The target is deoxyuridine 5'-triphosphate nucleotidohydrolase from Paraburkholderia phytofirmans.

Target sequence: MKLDLKILDARMRDQLPAYATTGSAGLDLRACLDEALTLKPGETALVPTGLAIHVGDAGYAALILPRSGLGHKHGIVLGNLVGLIDSDYQGQLMISTWNRGETTFVLNPMERLAQLVIVPVVQAEFNIVDDFETSDRGAGGFGSTGKH

Starting minibinder sequence: MTYIEYYASMTPRELARYAREHYIEGQGIPREEVIRFYERSARQARARGDASAERLFREAVRLLRQ

The two are predicted to dock like this:
């Protein structure tokens, strides 16, 4: 699908998010910083990406997810766990970065910090019920007839 | 153009509202984390010699604390 992208920082023009392979689910998001940012154990910091997106189609959302290598090796994950980006969101994409590790981490400018995944979504409407319908999974135990 | 210069086109009230609408409400980011980000942005603006952007971010911080 096509995704509207606004470049808020010219440094990003030559390092736009891209899929690494044809099978990649995520686009790399980079830390758009002027200088290295130090995160002590337990600290969070909000890191700009220099980019904004507009999904514009309510059938989709974007997720900001941690990179598994940073999580396993350095304890670097997201302070909000997952960044949910609604289809009408138009602000800069921000990465809430949490050092849950035991050692200080230094984040250098333009390092790949998180990833962006586009997912199909649907809105639900509630149909209020008094009980659920009996199903093959959940209905065993009411005798051989299966009535009532 | 940097993202700091992008924001520097806003008034302090607009910049505080931008953070409330997009970062706090839109991404669910705690106000104190956003305040620390704007304080860091002010220091970056000062290091680059942009006194008006520094004042802009510091005033936006005051507005966010209200």
């Amino acid at each position: 699908m096509k995704l509207d992208l606004k470049i808020l920082d010219a440094r990003m023009r030559d390092q736009l998010p891209a899929y690494a392979t044809t099978g990649s689910a995520g686009l790399d998001l980079r830390a758009c910083l002027d200088e290295a940012l130090t995160l002590k154990p337990g600290e969070t910091a909000l890191v700009p990406t220099g980019l904004a997106i507009h999904v514009g189609d309510a059938g989709y959302a974007a997720l900001i997810l941690p990179r598994s290598g940073l999580g396993h090796k350095h304890g670097i994950v997201l302070g909000n766990l997952v960044g949910l980006i609604d289809s009408d969101y138009q602000g800069q994409l921000m990465i809430s970065t949490w050092n849950r590790g035991e050692t200080t981490f230094v984040l250098n400018p333009m390092e790949r910090l998180a990833q962006l995944v586009i997912v199909p979504v649907v809105q639900a409407e509630f149909n209020i019920v008094d009980d659920f319908e009996t199903s093959d999974r959940g209905a065993g135990g009411f005798g051989s007839t299966g009535k009532h | 153009m940097t993202y700091i210069e992008y924001y520097a086109s806003m008034t302090p009230r607009e910049l505080a509202r931008y953070a409330r609408e997009h970062y706090i409400e839109g991404q669910g980011i705690p106000r104190e984390e956003v305040i620390r980000f704007y304080e860091r942005s002010a220091r970056q603006a000062r290091a680059r010699g942009d006194a008006s952007a520094e004042r802009l971010f510091r005033e936006a911080v005051r507005l966010l604390r209200q």

None of these binders was made or tested, so every structure and binding effect described here is a prediction.

## Round 1

Y6I, H22F and F37M left predicted binding essentially unchanged, and the starting design remained the baseline. Ile6 kept Tyr6's contact with target Leu8 but lost the hydrogen bond to Lys6. Phe22 added target Gln90 to the Tyr89 and Gly91 that histidine had touched, while Met37 held target Leu46 and Met94 but let go of Pro48. Gains and losses may have cancelled.

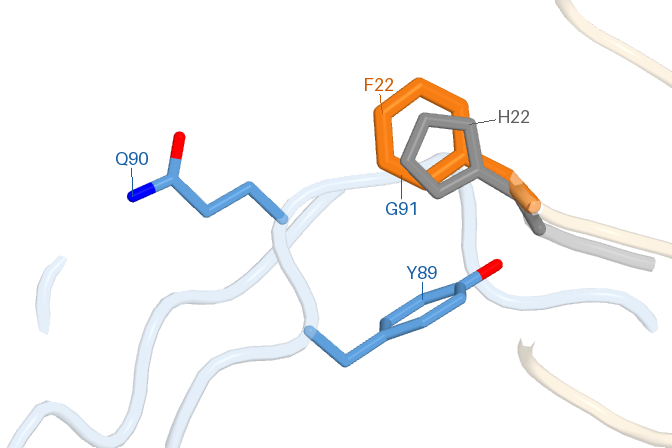
H22F beside target Tyr89, Gln90 and Gly91, with the old side chain gray, the new one orange and target residues blue. Only one of the repeated predictions is pictured each time, with dashes for its possible hydrogen bonds; the text goes by what most predictions agree on, which may be fewer bonds.

## Round 2

With T2H and Y3D, computed binding probably went down, and neither was kept. His2 made new hydrogen bonds along target Asp9 to Arg11. However, Tyr3 had rested against target Leu8 and Pro48, and Asp3 traded that packing for a negative charge near target Asp9 and Asp34. Repulsion may have outweighed what the histidine added.

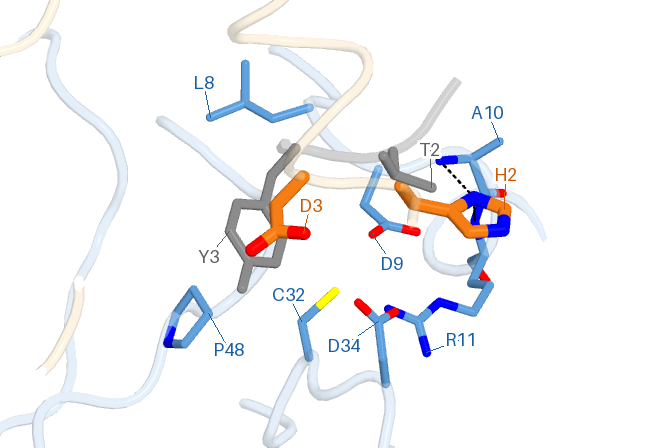
Y3D and T2H near target Leu8, Asp9, Arg11 and Asp34.

## Round 3

The variant carrying M1F, H22L and E33Q ranked lower than the baseline. Phe1 spread over target Ile7 to Ala10 and Arg13, but Leu22 lost target Gly91. Gln33 kept the hydrogen bond to target Ser96 while its packing shifted from Ala45, Leu46 and Ser96 to Thr44. The extra N-terminal contact apparently could not cover the losses elsewhere.

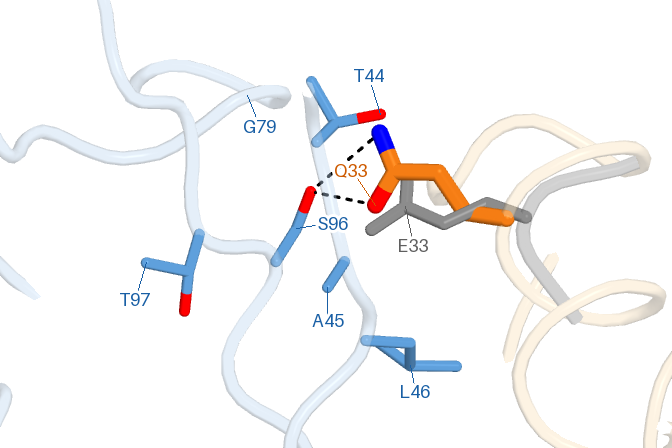
E33Q among target Thr44, Ala45, Leu46 and Ser96.

## Round 4

Y6W, Y18H and Q27L made no clear difference to computed binding and were not adopted. Trp6 touched target Leu8 and Gly91 but not Lys6, and His18 lost tyrosine's hydrogen bond to the target's Gln92 backbone. Gln27 had nestled against target Ile85, Tyr89 and Met94, hydrogen bonding to Tyr89 and the Met94 backbone; Leu27 lay against Gly83 instead. The contacts do not explain why these losses cost so little.

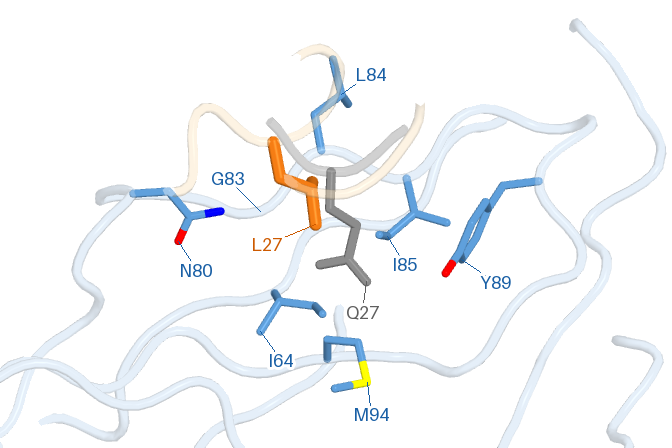
Q27L with target Gly83, Ile85, Tyr89 and Met94.

## Round 5

After M1N, Y3F and H22S, the modelled interaction got weaker, so the baseline stood. Asn1 bonded to target Asp34 in place of the backbone pairing with Ala10. Phe3 moved from target Leu8 and Pro48 toward Asp9 and Gln92, and the small Ser22 no longer reached target Gly91. Lost nonpolar contact is a plausible cause, though no single change can be blamed.

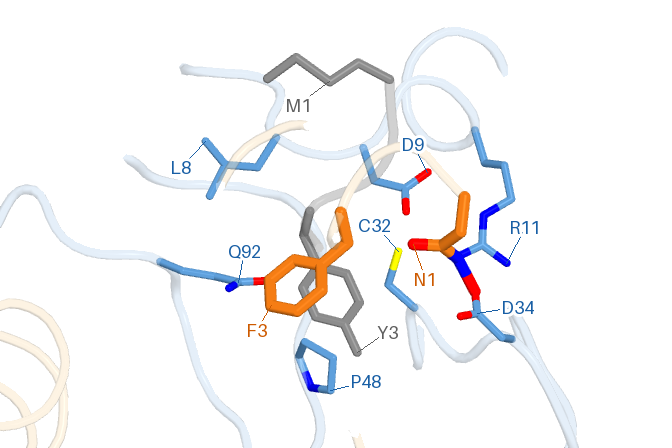
Y3F and M1N near target Leu8, Asp9, Asp34 and Gln92.

## Round 6

Y3L and Q44V improved predicted binding, and this variant became the baseline. Leu3 gave up tyrosine's backbone hydrogen bond with target Leu8 but fitted among Leu8, Asp9, Pro48 and Gln92. In the binder's third helix, Val44 leaned on target Asp34 and Glu35, where glutamine had only grazed Asp34. Binder Tyr23 also gained a hydrogen bond to target Gln92. A closer fit at either changed position could account for the gain.

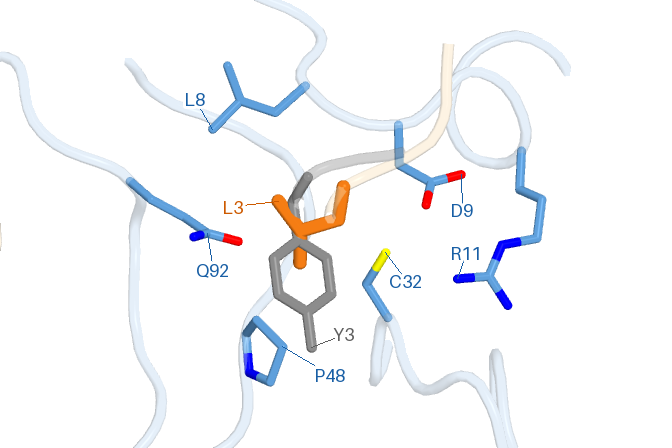
Y3L surrounded by target Leu8, Asp9, Pro48 and Gln92.

## Round 7

Adding Y7F, H22E and R40W gave a design that ranked about level with the new baseline and was set aside. Phe7 lacked the hydroxyl that had bonded to target Gln92, while Glu22 kept histidine's neighbours. Trp40 lost arginine's hydrogen bond to the target's Leu46 backbone but stayed on Leu37 and added Leu33 and Glu35. The broad ring may have compensated for the missing polar contacts.

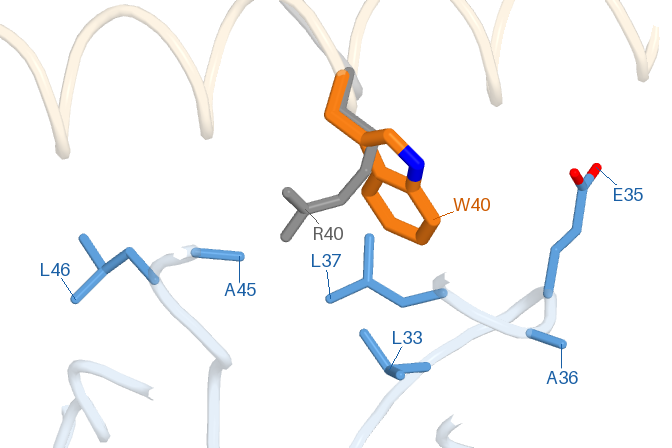
R40W beside target Leu33, Glu35, Leu37 and Leu46.

## Round 8

L3I, F37V and R40A sent computed binding sharply down and were discarded. The binder could no longer be placed reliably on the target, so its new contacts cannot be interpreted. In the baseline, Leu3 had touched target Leu8 and Pro48, Phe37 had covered target Leu46, Pro48 and Met94, and Arg40 had lain along target Leu37. Shrinking the latter two while reshaping the first probably removed too much support at once.

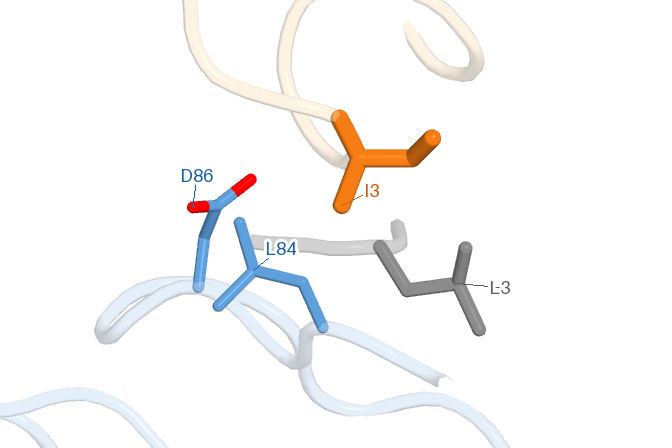
L3I with the old binder laid onto the new pose, alongside target Leu84 and Asp86.

## Round 9

With Y6W, H22M and Q27L, predicted binding was about unchanged, and the baseline stayed. Trp6 met target Leu8 as tyrosine had, and Met22 preserved the contacts with target Tyr89 and Gly91. Leu27 lost glutamine's hydrogen bonds and its contact with target Ile85, yet still touched Tyr89 and Met94. Leucine may be an adequate substitute, or Trp6, also present in round 4, may have masked a cost.

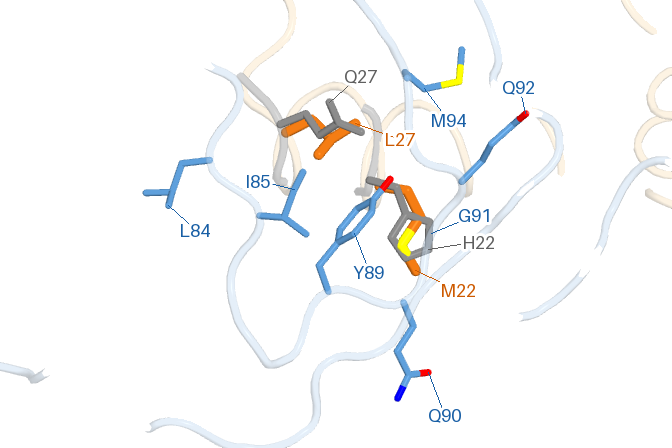
Q27L and H22M near target Ile85, Tyr89, Gly91 and Met94.

## Round 10

M1Q, E33L and F37Y made the modelled interaction stronger, and all three were carried forward. Gln1 retained the backbone pairing with target Ala10. Leu33 stayed against target Thr44 without glutamate's hydrogen bonds to Thr44 and Ser96, and Tyr37 covered target Leu46, Pro48 and Met94 just as phenylalanine had. No new contact explains the gain, although removing a charge beside this nonpolar patch may have made it easier to bury.

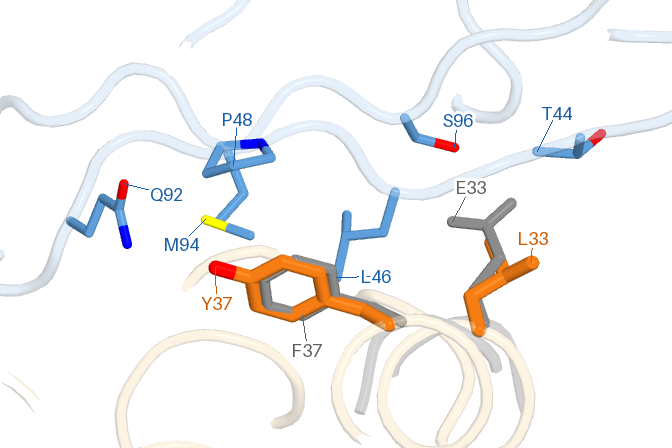
F37Y and E33L against target Thr44, Leu46, Pro48 and Met94.

## Round 11

The design with H22Y and Q27A was predicted to bind worse and was dropped. Tyr22 added target Gln90 to histidine's contacts, but Ala27 made no lasting contact where glutamine had engaged target Ile85, Tyr89 and Met94. A similar ring at position 22 had been tolerated in round 1, which makes the alanine the likelier cause.

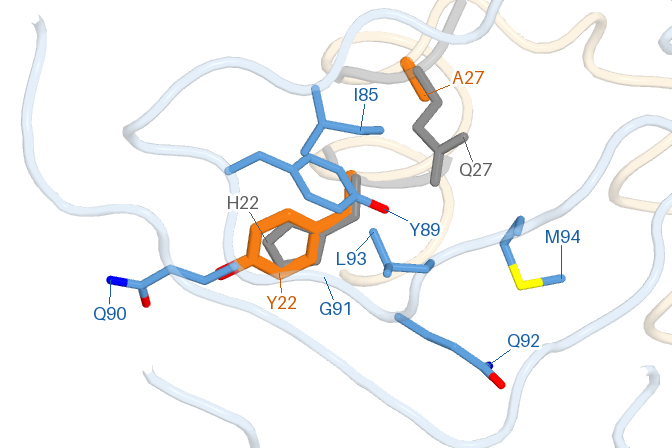
Q27A and H22Y with target Ile85, Tyr89, Gln90 and Met94.

## Round 12

I4K, H22V and Q27T greatly reduced predicted binding, leaving the baseline in place. Ile4 had only brushed target Asp34, and Lys4 found no stable partner. Val22 and Thr27 each touched only target Tyr89, giving up Gly91, Ile85 and Met94 along with glutamine's hydrogen bonds. Both are short, beta-branched residues, so they may also have destabilized the binder's second helix.

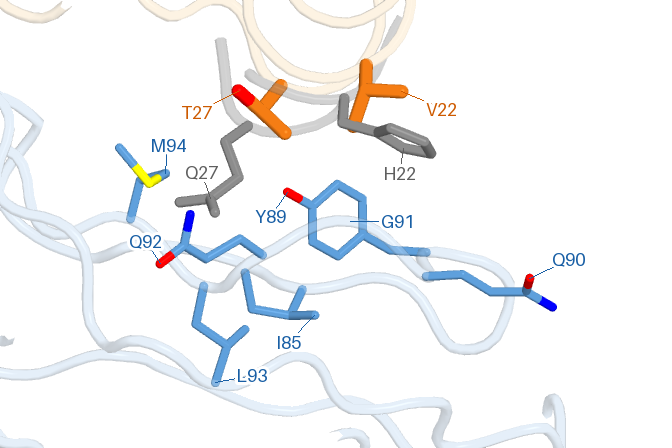
Q27T and H22V beside target Ile85, Tyr89, Gly91 and Met94.

## Round 13

With Y6W, Y7E and R48K, computed binding went up, and the variant took over as the baseline. Trp6 remained on target Leu8, Glu7 lost tyrosine's hydrogen bond to target Gln92, and Lys48 kept arginine's salt bridge with target Asp34. Binder Leu3 additionally reached target Cys32. The first helix may have settled more snugly, but that contact also appeared in round 9 without a gain, so the cause is unclear.

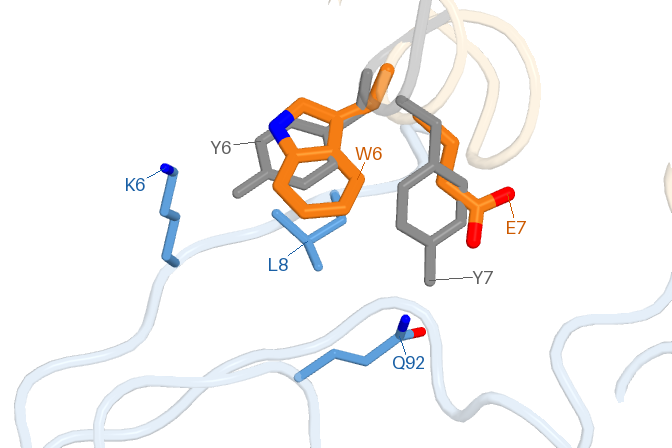
Y6W and Y7E near target Lys6, Leu8 and Gln92.

## Round 14

The combination of T2H, L33A and Y37K ranked far lower and was not kept. His2 bonded to target Asp9, Arg11 and Asp34, but binder Gln1 and Leu3 lost their backbone hydrogen bonds to the target. Ala33 fell short of target Thr44, and Lys37 kept target Leu46 and Pro48 while losing Met94. Replacing an aromatic ring with a charged chain on this nonpolar patch was probably costly.

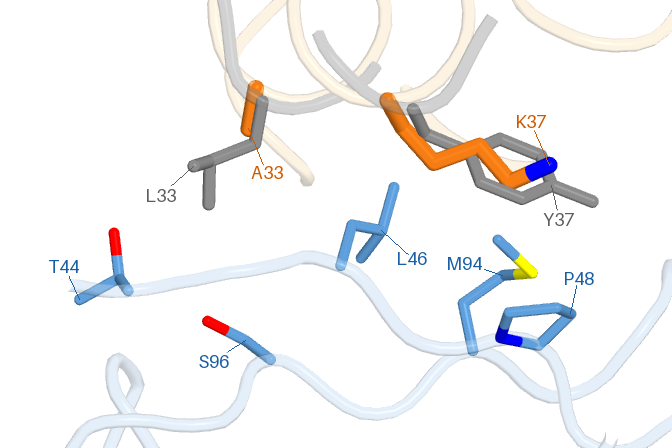
Y37K and L33A with target Thr44, Leu46, Pro48 and Met94.

## Round 15

Y23L, E25K and L33Q weakened the modelled interaction, so the baseline held. Leu23 still touched target Met94 but lost tyrosine's packing and hydrogen bond with Gln92. Binder position 25 had no persistent contact before or after. Gln33 exchanged contact with target Thr44 for a hydrogen bond to Ser96. The changes at 23 and 33 are therefore the more likely causes.

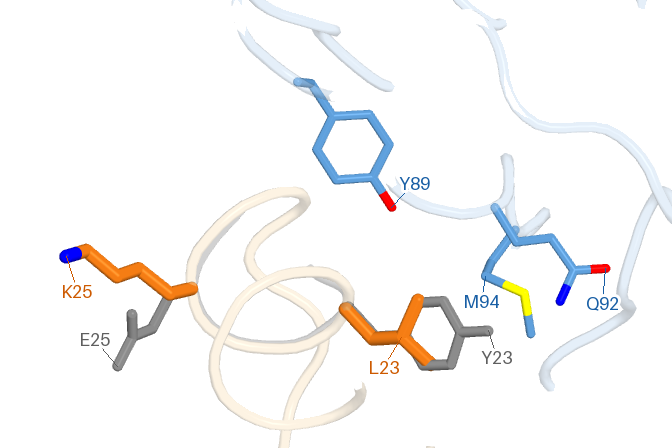
Y23L and E25K shown with target Tyr89, Gln92 and Met94.

## Round 16

After Y23N, G26Q and Q27K, the design was predicted to bind far worse and was rejected. Asn23 lost tyrosine's hold on target Gln92 and hardly reached Met94. Gln26 gained contact with target Tyr89. Lys27 also touched that ring and bonded to the target's Leu84 backbone, but it abandoned Ile85, Met94 and glutamine's hydrogen bonds. Uncovering target Met94, which binder Ile29 also left, may explain much of the drop.

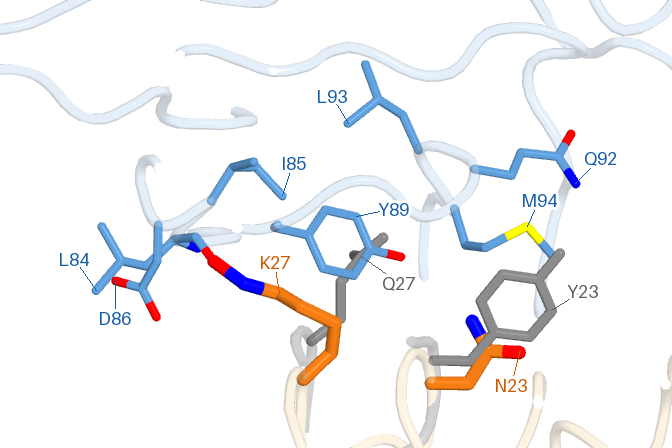
Q27K and Y23N among target Leu84, Tyr89, Gln92 and Met94.

## The final design

The best design was the baseline from round 13, which ranked far higher than the start. It carried Y3L and Q44V from round 6, M1Q, E33L and F37Y from round 10, and Y6W, Y7E and R48K from round 13. Its interface was predicted with confidence.

Final sequence: QTLIEWEASMTPRELARYAREHYIEGQGIPRELVIRYYERSARVARAKGDASAERLFREAVRLLRQ

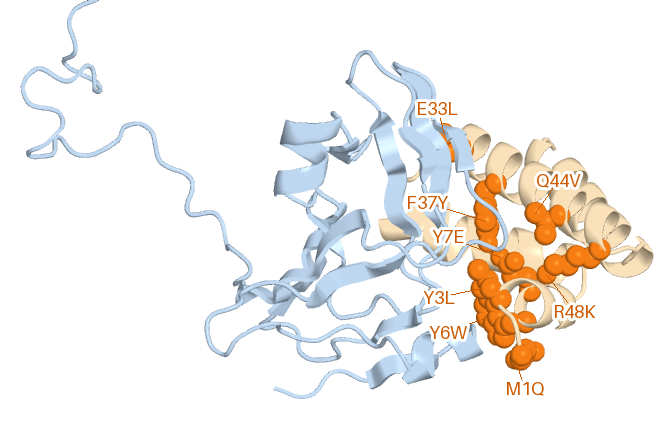
The whole final complex, with the target pale blue, the binder pale orange and side chains that differ from the start as orange spheres.

## What the target wants from a binder

Changes always came in groups, so preferences at single positions are inferences. The predictions favor covering the target's nonpolar Leu46, Pro48 and Met94 with a large, uncharged side chain at binder position 37: tyrosine in the best design, with phenylalanine or methionine also workable. Binder Ile29 shares that patch, and leucine at 33 extends the cover to target Thr44. Leucine at binder position 3 suits the surface around target Leu8 and Pro48, with binder Trp6 alongside.

On the second helix, the predictions favor Tyr23 and Gln27, which combine packing with hydrogen bonds around target Tyr89, Gln92 and Met94. Leucine was the only replacement tolerated at 27, both times with Trp6. Position 22 was more permissive, accepting phenylalanine, glutamate and methionine, which all still spanned target Tyr89 and Gly91. On the third helix, arginine or tryptophan at 40 covers target Leu37, while Val44 and a positive residue at 48 meet the target's acidic Asp34 loop.

The predictions argue against a negative charge at binder position 3, valine or lysine at 37, alanine or glutamine at 33, smaller residues at 23, and short or positive side chains at 27. Extra contacts at the binder's N-terminus never rescued a variant that carried one of these.